# Reshaping a minibinder for a Sorangium cellulosum peptidase domain

The surface this binder covers is a patchwork of helix, strand and loop, with oily side chains lying among charged ones. It belongs to our target, a peptidase A2 domain-containing protein from Sorangium cellulosum.

The target sequence: MAKGTMRLDGDAQPWAVSSARYRVATEHEGTLLTVAVRCRIAGLPFESQALLDTGAAWSIIGGDLADLLQAQLGTSGQTMILLTRLGRIRGVLHDLDVVLVAERGESLTVSGSIVVAPGWIGPIVLGYRGFLERLRFALDPGCGPDDAWFFFSSAG

The 92-residue starting minibinder: MSVSIRVRNYGPYIILVALRELSPDRRLLEVVVREGDRFMLYVFVIEGDSARWAAAPITEDEVRRAGRELGVPPEDLEEQMRLALDNERFRR

Structure prediction before any mutation:
Amino acid sequence: MAKGTMRLDGDAQPWAVSSARYRVATEHEGTLLTVAVRCRIAGLPFESQALLDTGAAWSIIGGDLADLLQAQLGTSGQTMILLTRLGRIRGVLHDLDVVLVAERGESLTVSGSIVVAPGWIGPIVLGYRGFLERLRFALDPGCGPDDAWFFFSSAG
Amino acid sequence: MSVSIRVRNYGPYIILVALRELSPDRRLLEVVVREGDRFMLYVFVIEGDSARWAAAPITEDEVRRAGRELGVPPEDLEEQMRLALDNERFRR
């Protein structure tokens, strides 16, 4: 069952016409949910999956893909030290385009600020500063896991 | 290089990742992804502050061979391939 638009009360036009299903995972006994969305990060020729996390101050990408991105982007960005549940992580803040891939409507290119940190062993995270704060979005859990929809548009 | 651990960190689209240092200023990064009904191998050559890459389809048997050569336990590789397939079905 498809949901194509989302509207604020009183608006004649929807604020979001782009949407894609998101994945929800329970890590243990239903107490932790992961909201995962499909994206394409500039510098990578393939699609990626990222966690939407409003509780994360910054977006981060790690591991061998971060090594690849760092080689292409250099180290001239702002050095960051992030205190995470997994420890202290050092990275470099870069401006990178991230495409949120739409199943309905148009995919959205977000000019994001992302910490590129090879030492990060966690998932790709799309955090608040420099990314989610630039969007209007909604999560509609629907009637089941195959009907959970992420709606998105640029803020403004 | 523990490819299987890093594979789980990137989600279901990426099946294998291997980074090899060929020399102090040259590294090779191999990434296997599922794209639709095909497996694709991306090979990056990283030299200094640049990278160039090429990609080609590979077979399921070639993915399994690559996993064995990288020391990835067969059960972990099969699970990652299953997650990638489930993800493609989910999107449809």
């Amino acid at each position: 069952m498809a949901k194509g638009t989302m509207r604020l009360d009183g608006d004649a036009q929807p604020w979001a016409v782009s949407s894609a299903r998101y994945r929800v995972a329970t890590e243990h006994e239903g107490t932790l949910l992961t909201v995962a969305v499909r994206c394409r990060i500039a510098g990578l020729p393939f699609e990626s999956q990222a966690l939407l996390d409003t509780g994360a101050a910054w977006s981060i990408i790690g591991g061998d893909l971060a090594d690849l991105l760092q080689a292409q982007l250099g180290t001239s960005g702002q050095t960051m030290i992030l205190l995470t549940r997994l420890g202290r992580i050092r990275g470099v803040l870069h401006d990178l385009d991230v495409v949120l891939v739409a199943e309905r409507g148009e995919s959205l290119t977000v000019s994001g600020s992302i910490v590129v940190a090879p030492g990060w062993i966690g998932p790709i995270v799309l955090g608040y500063r420099g990314f989610l704060e630039r969007l209007r979005f909604a999560l509609d859990p629907g009637c089941g896991p195959d009907d959970a929809w992420f709606f998105f548009s640029s803020a403004g | 290089m523990s490819v299987s651990i890093r594979v789980r960190n990137y989600g279901p689209y990426i099946i294998l990742v291997a980074l090899r240092e060929l020399s102090p200023d040259r590294r090779l990064l191999e990434v296997v992804v599922r794209e639709g009904d095909r497996f694709m191998l991306y090979v990056f050559v990283i030299e200094g502050d640049s990278a160039r890459w090429a990609a080609a389809p590979i077979t399921e048997d070639e993915v399994r061979r690559a996993g064995r050569e990288l020391g990835v336990p067969p059960e972990d590789l099969e699970e990652q391939m299953r997650l990638a397939l489930d993800n493609e079905r989910f999107r449809r």

All structures and outcomes here are computed, and none has been confirmed by experiment. Each mutant makes one change to the binder and is compared with the template, meaning the best design so far.

## Tyrosine 10 to threonine

The binder's loop residue Tyr10 hydrogen-bonds to the target backbone at Gly62, Asp64 and Leu65, and rests against Gly62, Leu65 and Ile124. Does threonine here improve recognition of the target?

No, predicted recognition is far worse. Thr10 makes no lasting contact, and the binder's Leu19 and Ala51 lose contacts too. Threonine keeps a hydroxyl but is probably too short to reach the same site.

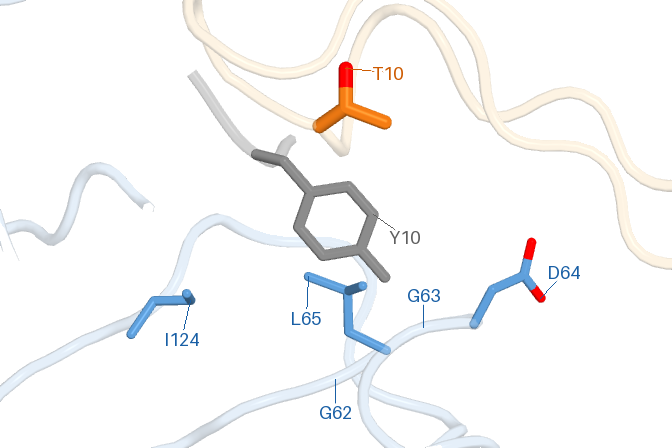
Tyrosine 10 (gray, the old side chain) to threonine (orange, the new one), with target residues Gly62, Gly63, Asp64, Leu65 and Ile124 in blue. In every panel, a dashed line is a polar contact in that particular model; some don't hold up in repeat predictions, and the text doesn't count them.

## Tryptophan 53 to tyrosine

Trp53, on the binder's fourth strand, leans on the target's Pro45. Where does the tyrosine mutant belong: stronger binder, weaker binder or no change?

Essentially no change is predicted, and the template keeps tryptophan. Tyr53 also meets Pro45, so a smaller aromatic ring seems sufficient.

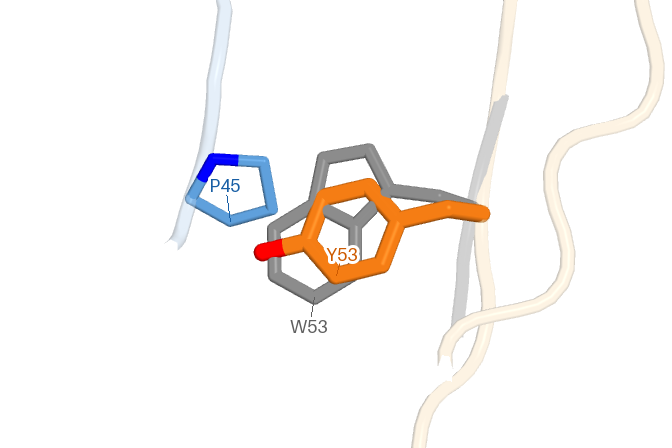
Tryptophan 53 to tyrosine, beside the target's Pro45.

## Isoleucine 46 to tryptophan

Ile46, on the binder's third strand, touches Leu68 in a helical part of the target. True or false: with tryptophan here, the mutant no longer binds as well as the template?

True, it is predicted to bind less well. Trp46 reaches the target's Ala71 as well as Leu68, but the binder's Ala51 parts from the target's Gln72. The extra bulk may disturb the fit nearby.

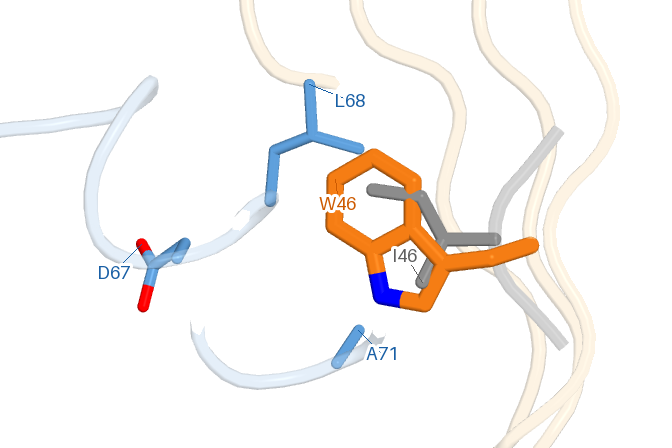
Isoleucine 46 to tryptophan, with the target's Asp67, Leu68 and Ala71.

## Glycine 11 to valine

Gly11, in a binder loop, only grazes the target's Gln49. Can you tell whether valine improves or worsens binding?

It worsens predicted binding. Val11 meets the target's Pro123, and a salt bridge and a hydrogen bond appear elsewhere. However, the binder's Tyr10 loses its hydrogen bond to the target's Leu65 and its contact with Ile124. Glycine's small size or flexibility may help seat that tyrosine.

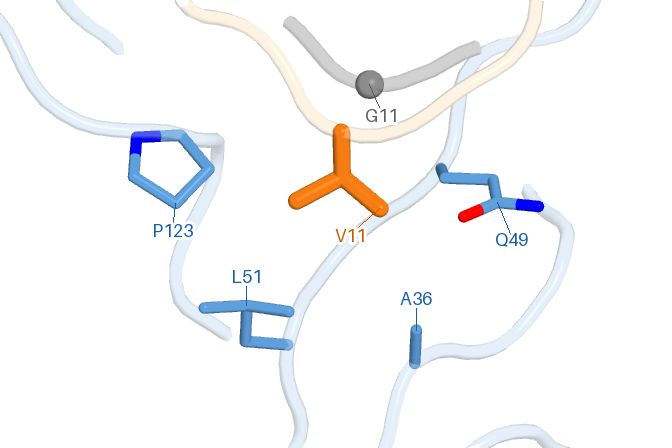
Glycine 11 to valine, with the target's Ala36, Gln49, Leu51 and Pro123.

## Asparagine 9 to tyrosine

In the same binder loop, Asn9 hydrogen-bonds to the target backbone at Ile121 and touches Gly122. Would you say tyrosine favors or disfavors binding?

It does neither in the prediction, so the template stands. Tyr9 lies against the target's Ile121, Gly122 and Pro123, and this broader contact may offset the lost hydrogen bond.

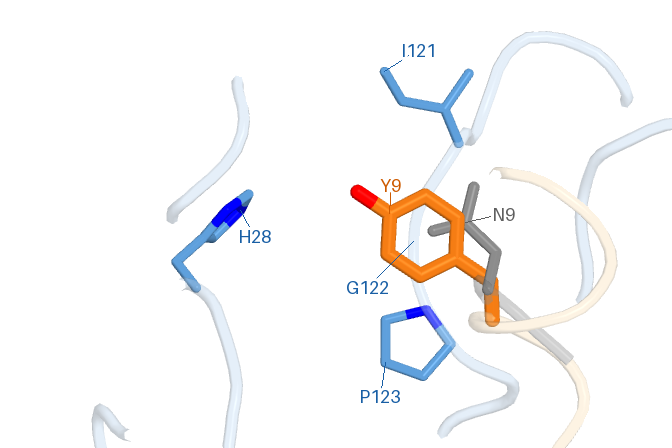
Asparagine 9 to tyrosine, with the target's His28, Ile121, Gly122 and Pro123.

## Phenylalanine 44 to leucine

From the binder's third strand, Phe44 spans the target's Pro45, Phe46 and Leu68. With leucine, is binding tightened or loosened?

Loosened, by the look of the prediction. Leu44 leaves all three for the target's Gln72, and several other contacts shift. Leucine is still oily, but apparently cannot bridge this patch as the ring does.

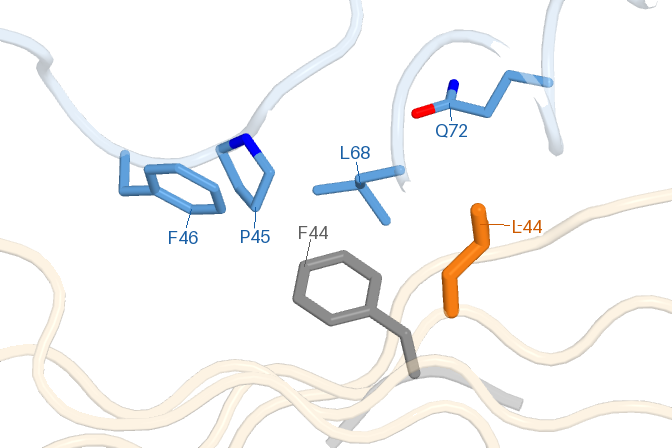
Phenylalanine 44 to leucine, with the target's Pro45, Phe46, Leu68 and Gln72.

## Valine 31 to glutamine

Val31, on the binder's second strand, sits against the target's Phe46. Does glutamine confer better recognition?

No, computed recognition falls sharply. The binder cannot be placed reliably, so there are no new contacts to read. A longer, polar side chain is plausibly costly to bury against a phenyl ring.

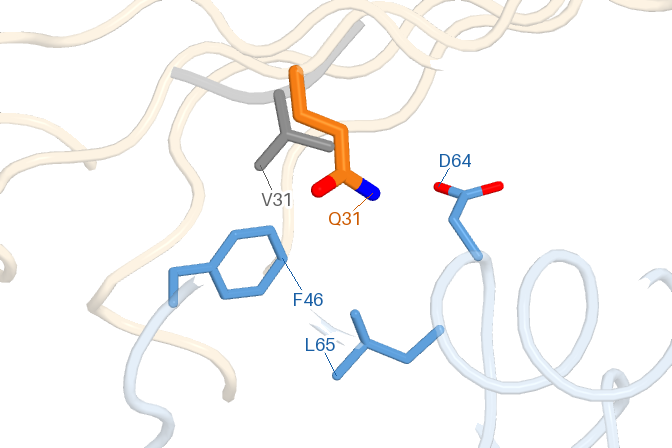
Valine 31 to glutamine, with the target's Phe46, Asp64 and Leu65.

## Tyrosine 42 to lysine

Tyr42, on the binder's third strand, covers the target's Pro45 and Phe46. Does lysine give a stronger binder, a weaker one or no change?

A much weaker binder is predicted, and its position on the target becomes uncertain. The likely trouble is trading a ring for a charge on a hydrophobic surface.

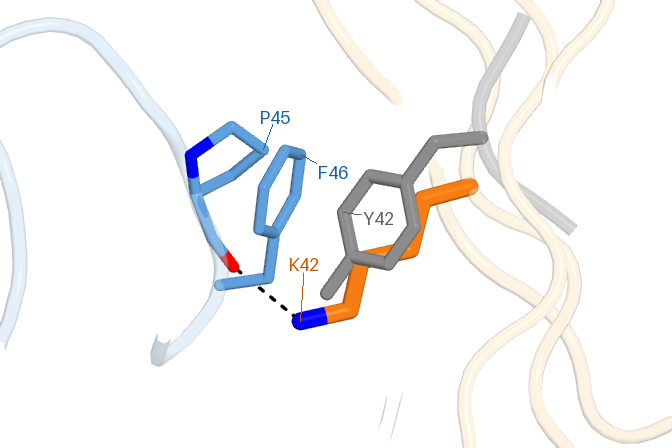
Tyrosine 42 to lysine, with the target's Pro45 and Phe46.

## Tyrosine 42 to phenylalanine

The template still has Tyr42 over the target's Pro45 and Phe46. True or false: with phenylalanine instead, the mutant binds less well?

False, it is expected to bind about as well, and tyrosine stays. Phe42 holds both contacts, with a few shifts elsewhere. This suggests that the ring matters and the hydroxyl is dispensable.

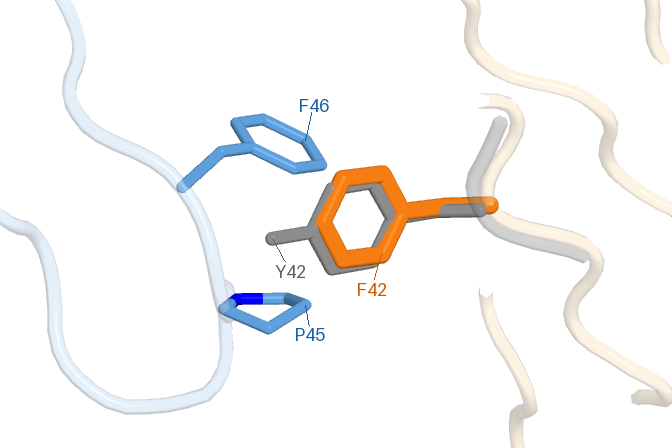
Tyrosine 42 to phenylalanine, with the target's Pro45 and Phe46.

## Leucine 19 to phenylalanine

Leu19, on the binder's first strand, rests on the target's Asp64. Can you tell whether phenylalanine makes binding better or worse?

Worse, as modelled. Despite its size, Phe19 only brushes Asp64, perhaps because the rigid ring cannot settle where leucine does.

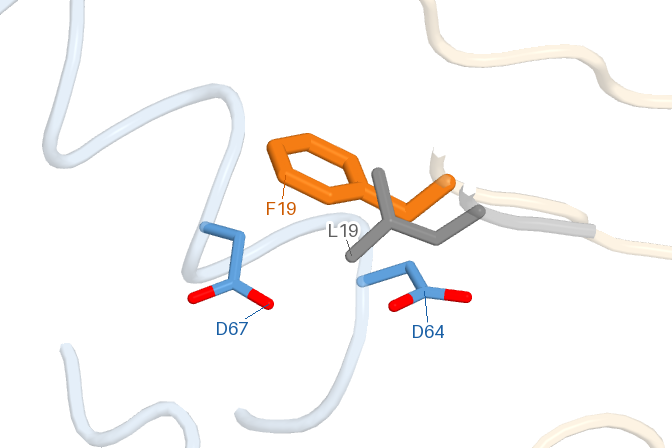
Leucine 19 to phenylalanine, with the target's Asp64 and Asp67.

## Phenylalanine 44 to arginine

The binder's Phe44 still touches the target's Pro45, Phe46 and Leu68. Does arginine in its place favor or disfavor binding?

It disfavors predicted binding. Arg44 hydrogen-bonds to the target's Gln72 and, like leucine, abandons the hydrophobic patch. The new bond probably cannot repay that loss.

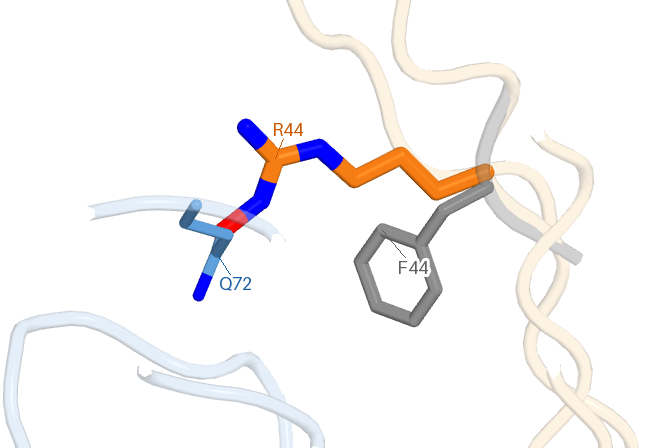
Phenylalanine 44 to arginine near the target's Gln72, with the old binder overlaid on the new pose.

## Arginine 91 to glutamine

Arg91, in the binder's second helix, forms a salt bridge with the target's Glu47 and a backbone hydrogen bond to its Arg21. It also lies against the target's Arg38, another positive charge. With glutamine, is binding tightened or loosened?

Seemingly neither, as computed, and the template is unchanged. Gln91 touches and hydrogen-bonds to Arg38 but gives up Glu47 and Arg21. Relief from repulsion and the new bond may roughly balance those losses.

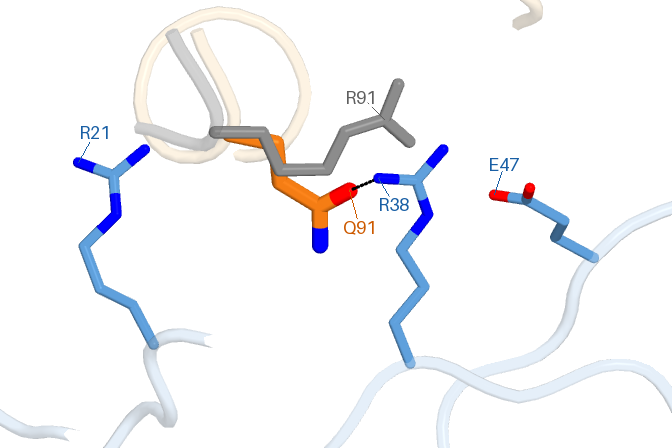
Arginine 91 to glutamine, with the target's Arg21, Arg38 and Glu47.

## Arginine 91 to isoleucine

Again the binder's Arg91 starts among the target's Arg21, Arg38 and Glu47. Does isoleucine improve recognition?

Yes, predicted recognition improves, and this mutant becomes the template. Ile91 keeps only the Arg38 contact, while the binder's Leu19 gains one with the target's Asp67. Glutamine also removes the charge, without a net gain, so isoleucine may additionally suit the hydrocarbon stem of Arg38.

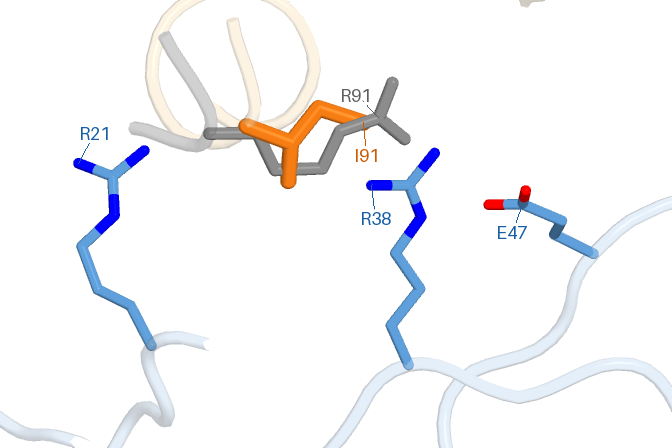
Arginine 91 to isoleucine, with the target's Arg21, Arg38 and Glu47.

## Phenylalanine 90 to arginine

Next door in the new template, Phe90 touches the target's Arg21, Arg23 and Asp146, and its backbone hydrogen-bonds to Arg21. Which bin fits arginine here: stronger, weaker or no change?

Weaker, in the prediction, so phenylalanine stays. Arg90 keeps the backbone bond and forms a salt bridge with the target's Asp146, but brings its charge close to Arg21 and Arg23. Repulsion probably outweighs the attraction.

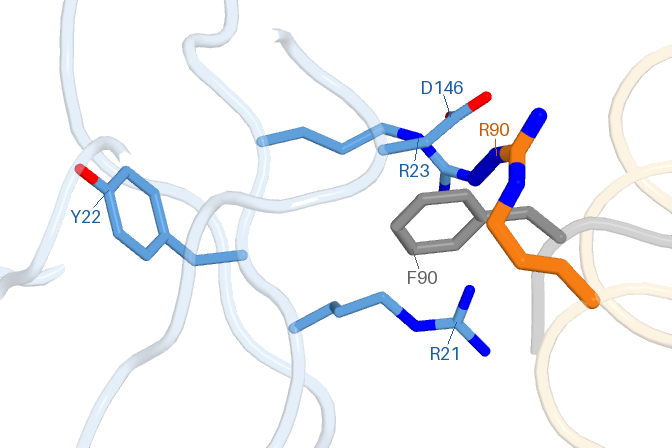
Phenylalanine 90 to arginine, with the target's Arg21, Tyr22, Arg23 and Asp146.

## Asparagine 9 to proline

The binder's Asn9 still hydrogen-bonds to the target backbone at Ile121 and touches Gly122. True or false: with proline, the mutant no longer binds as well as the template?

False, it is predicted to bind better, and the change is kept. Pro9 loses the hydrogen bond but nestles against both residues, and the binder's Ile14 gains contact with the target's Leu65. Tyrosine covers the same target loop without benefit, so those contacts alone do not explain the gain. Proline may stiffen the binder's loop in a useful shape.

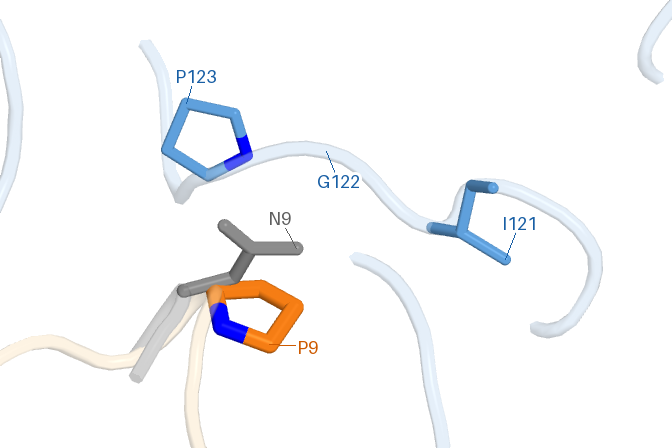
Asparagine 9 to proline, with the target's Ile121, Gly122 and Pro123.

## The design with Pro9 and Ile91

The best design carries two changes, arginine 91 to isoleucine and asparagine 9 to proline. It is predicted to bind far better than the starting design, with a confidently modelled interface.

Its sequence: MSVSIRVRPYGPYIILVALRELSPDRRLLEVVVREGDRFMLYVFVIEGDSARWAAAPITEDEVRRAGRELGVPPEDLEEQMRLALDNERFIR

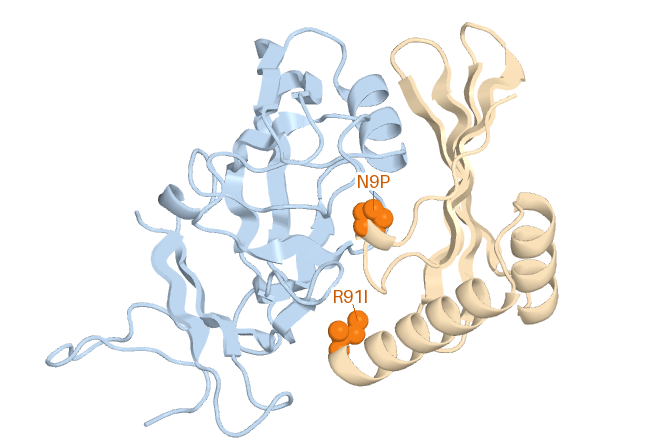
The final complex, with the target pale blue, the binder pale orange and the binder's Pro9 and Ile91 side chains as orange spheres.

## What this target wants

The predictions favor a nonpolar cover for the target's Pro45, Phe46 and Leu68. The binder supplies it with valine at 31, phenylalanine at 44 and aromatic rings at 42 and 53, where there is some choice of ring. Polar or charged replacements at 31, 42 and 44 fare poorly, as do leucine at 44 and bulky rings in place of Leu19 or Ile46.

In the binder's loop, they favor Tyr10 reaching the target backbone around Gly62, Asp64 and Leu65, with proline before it and glycine after it. Shortening position 10 to threonine or filling position 11 with valine is best avoided.

Near the target's Arg21, Arg23 and Arg38, the predictions favor hydrophobic binder side chains, Phe90 and Ile91, over arginine, even when that positive charge would bring a salt bridge.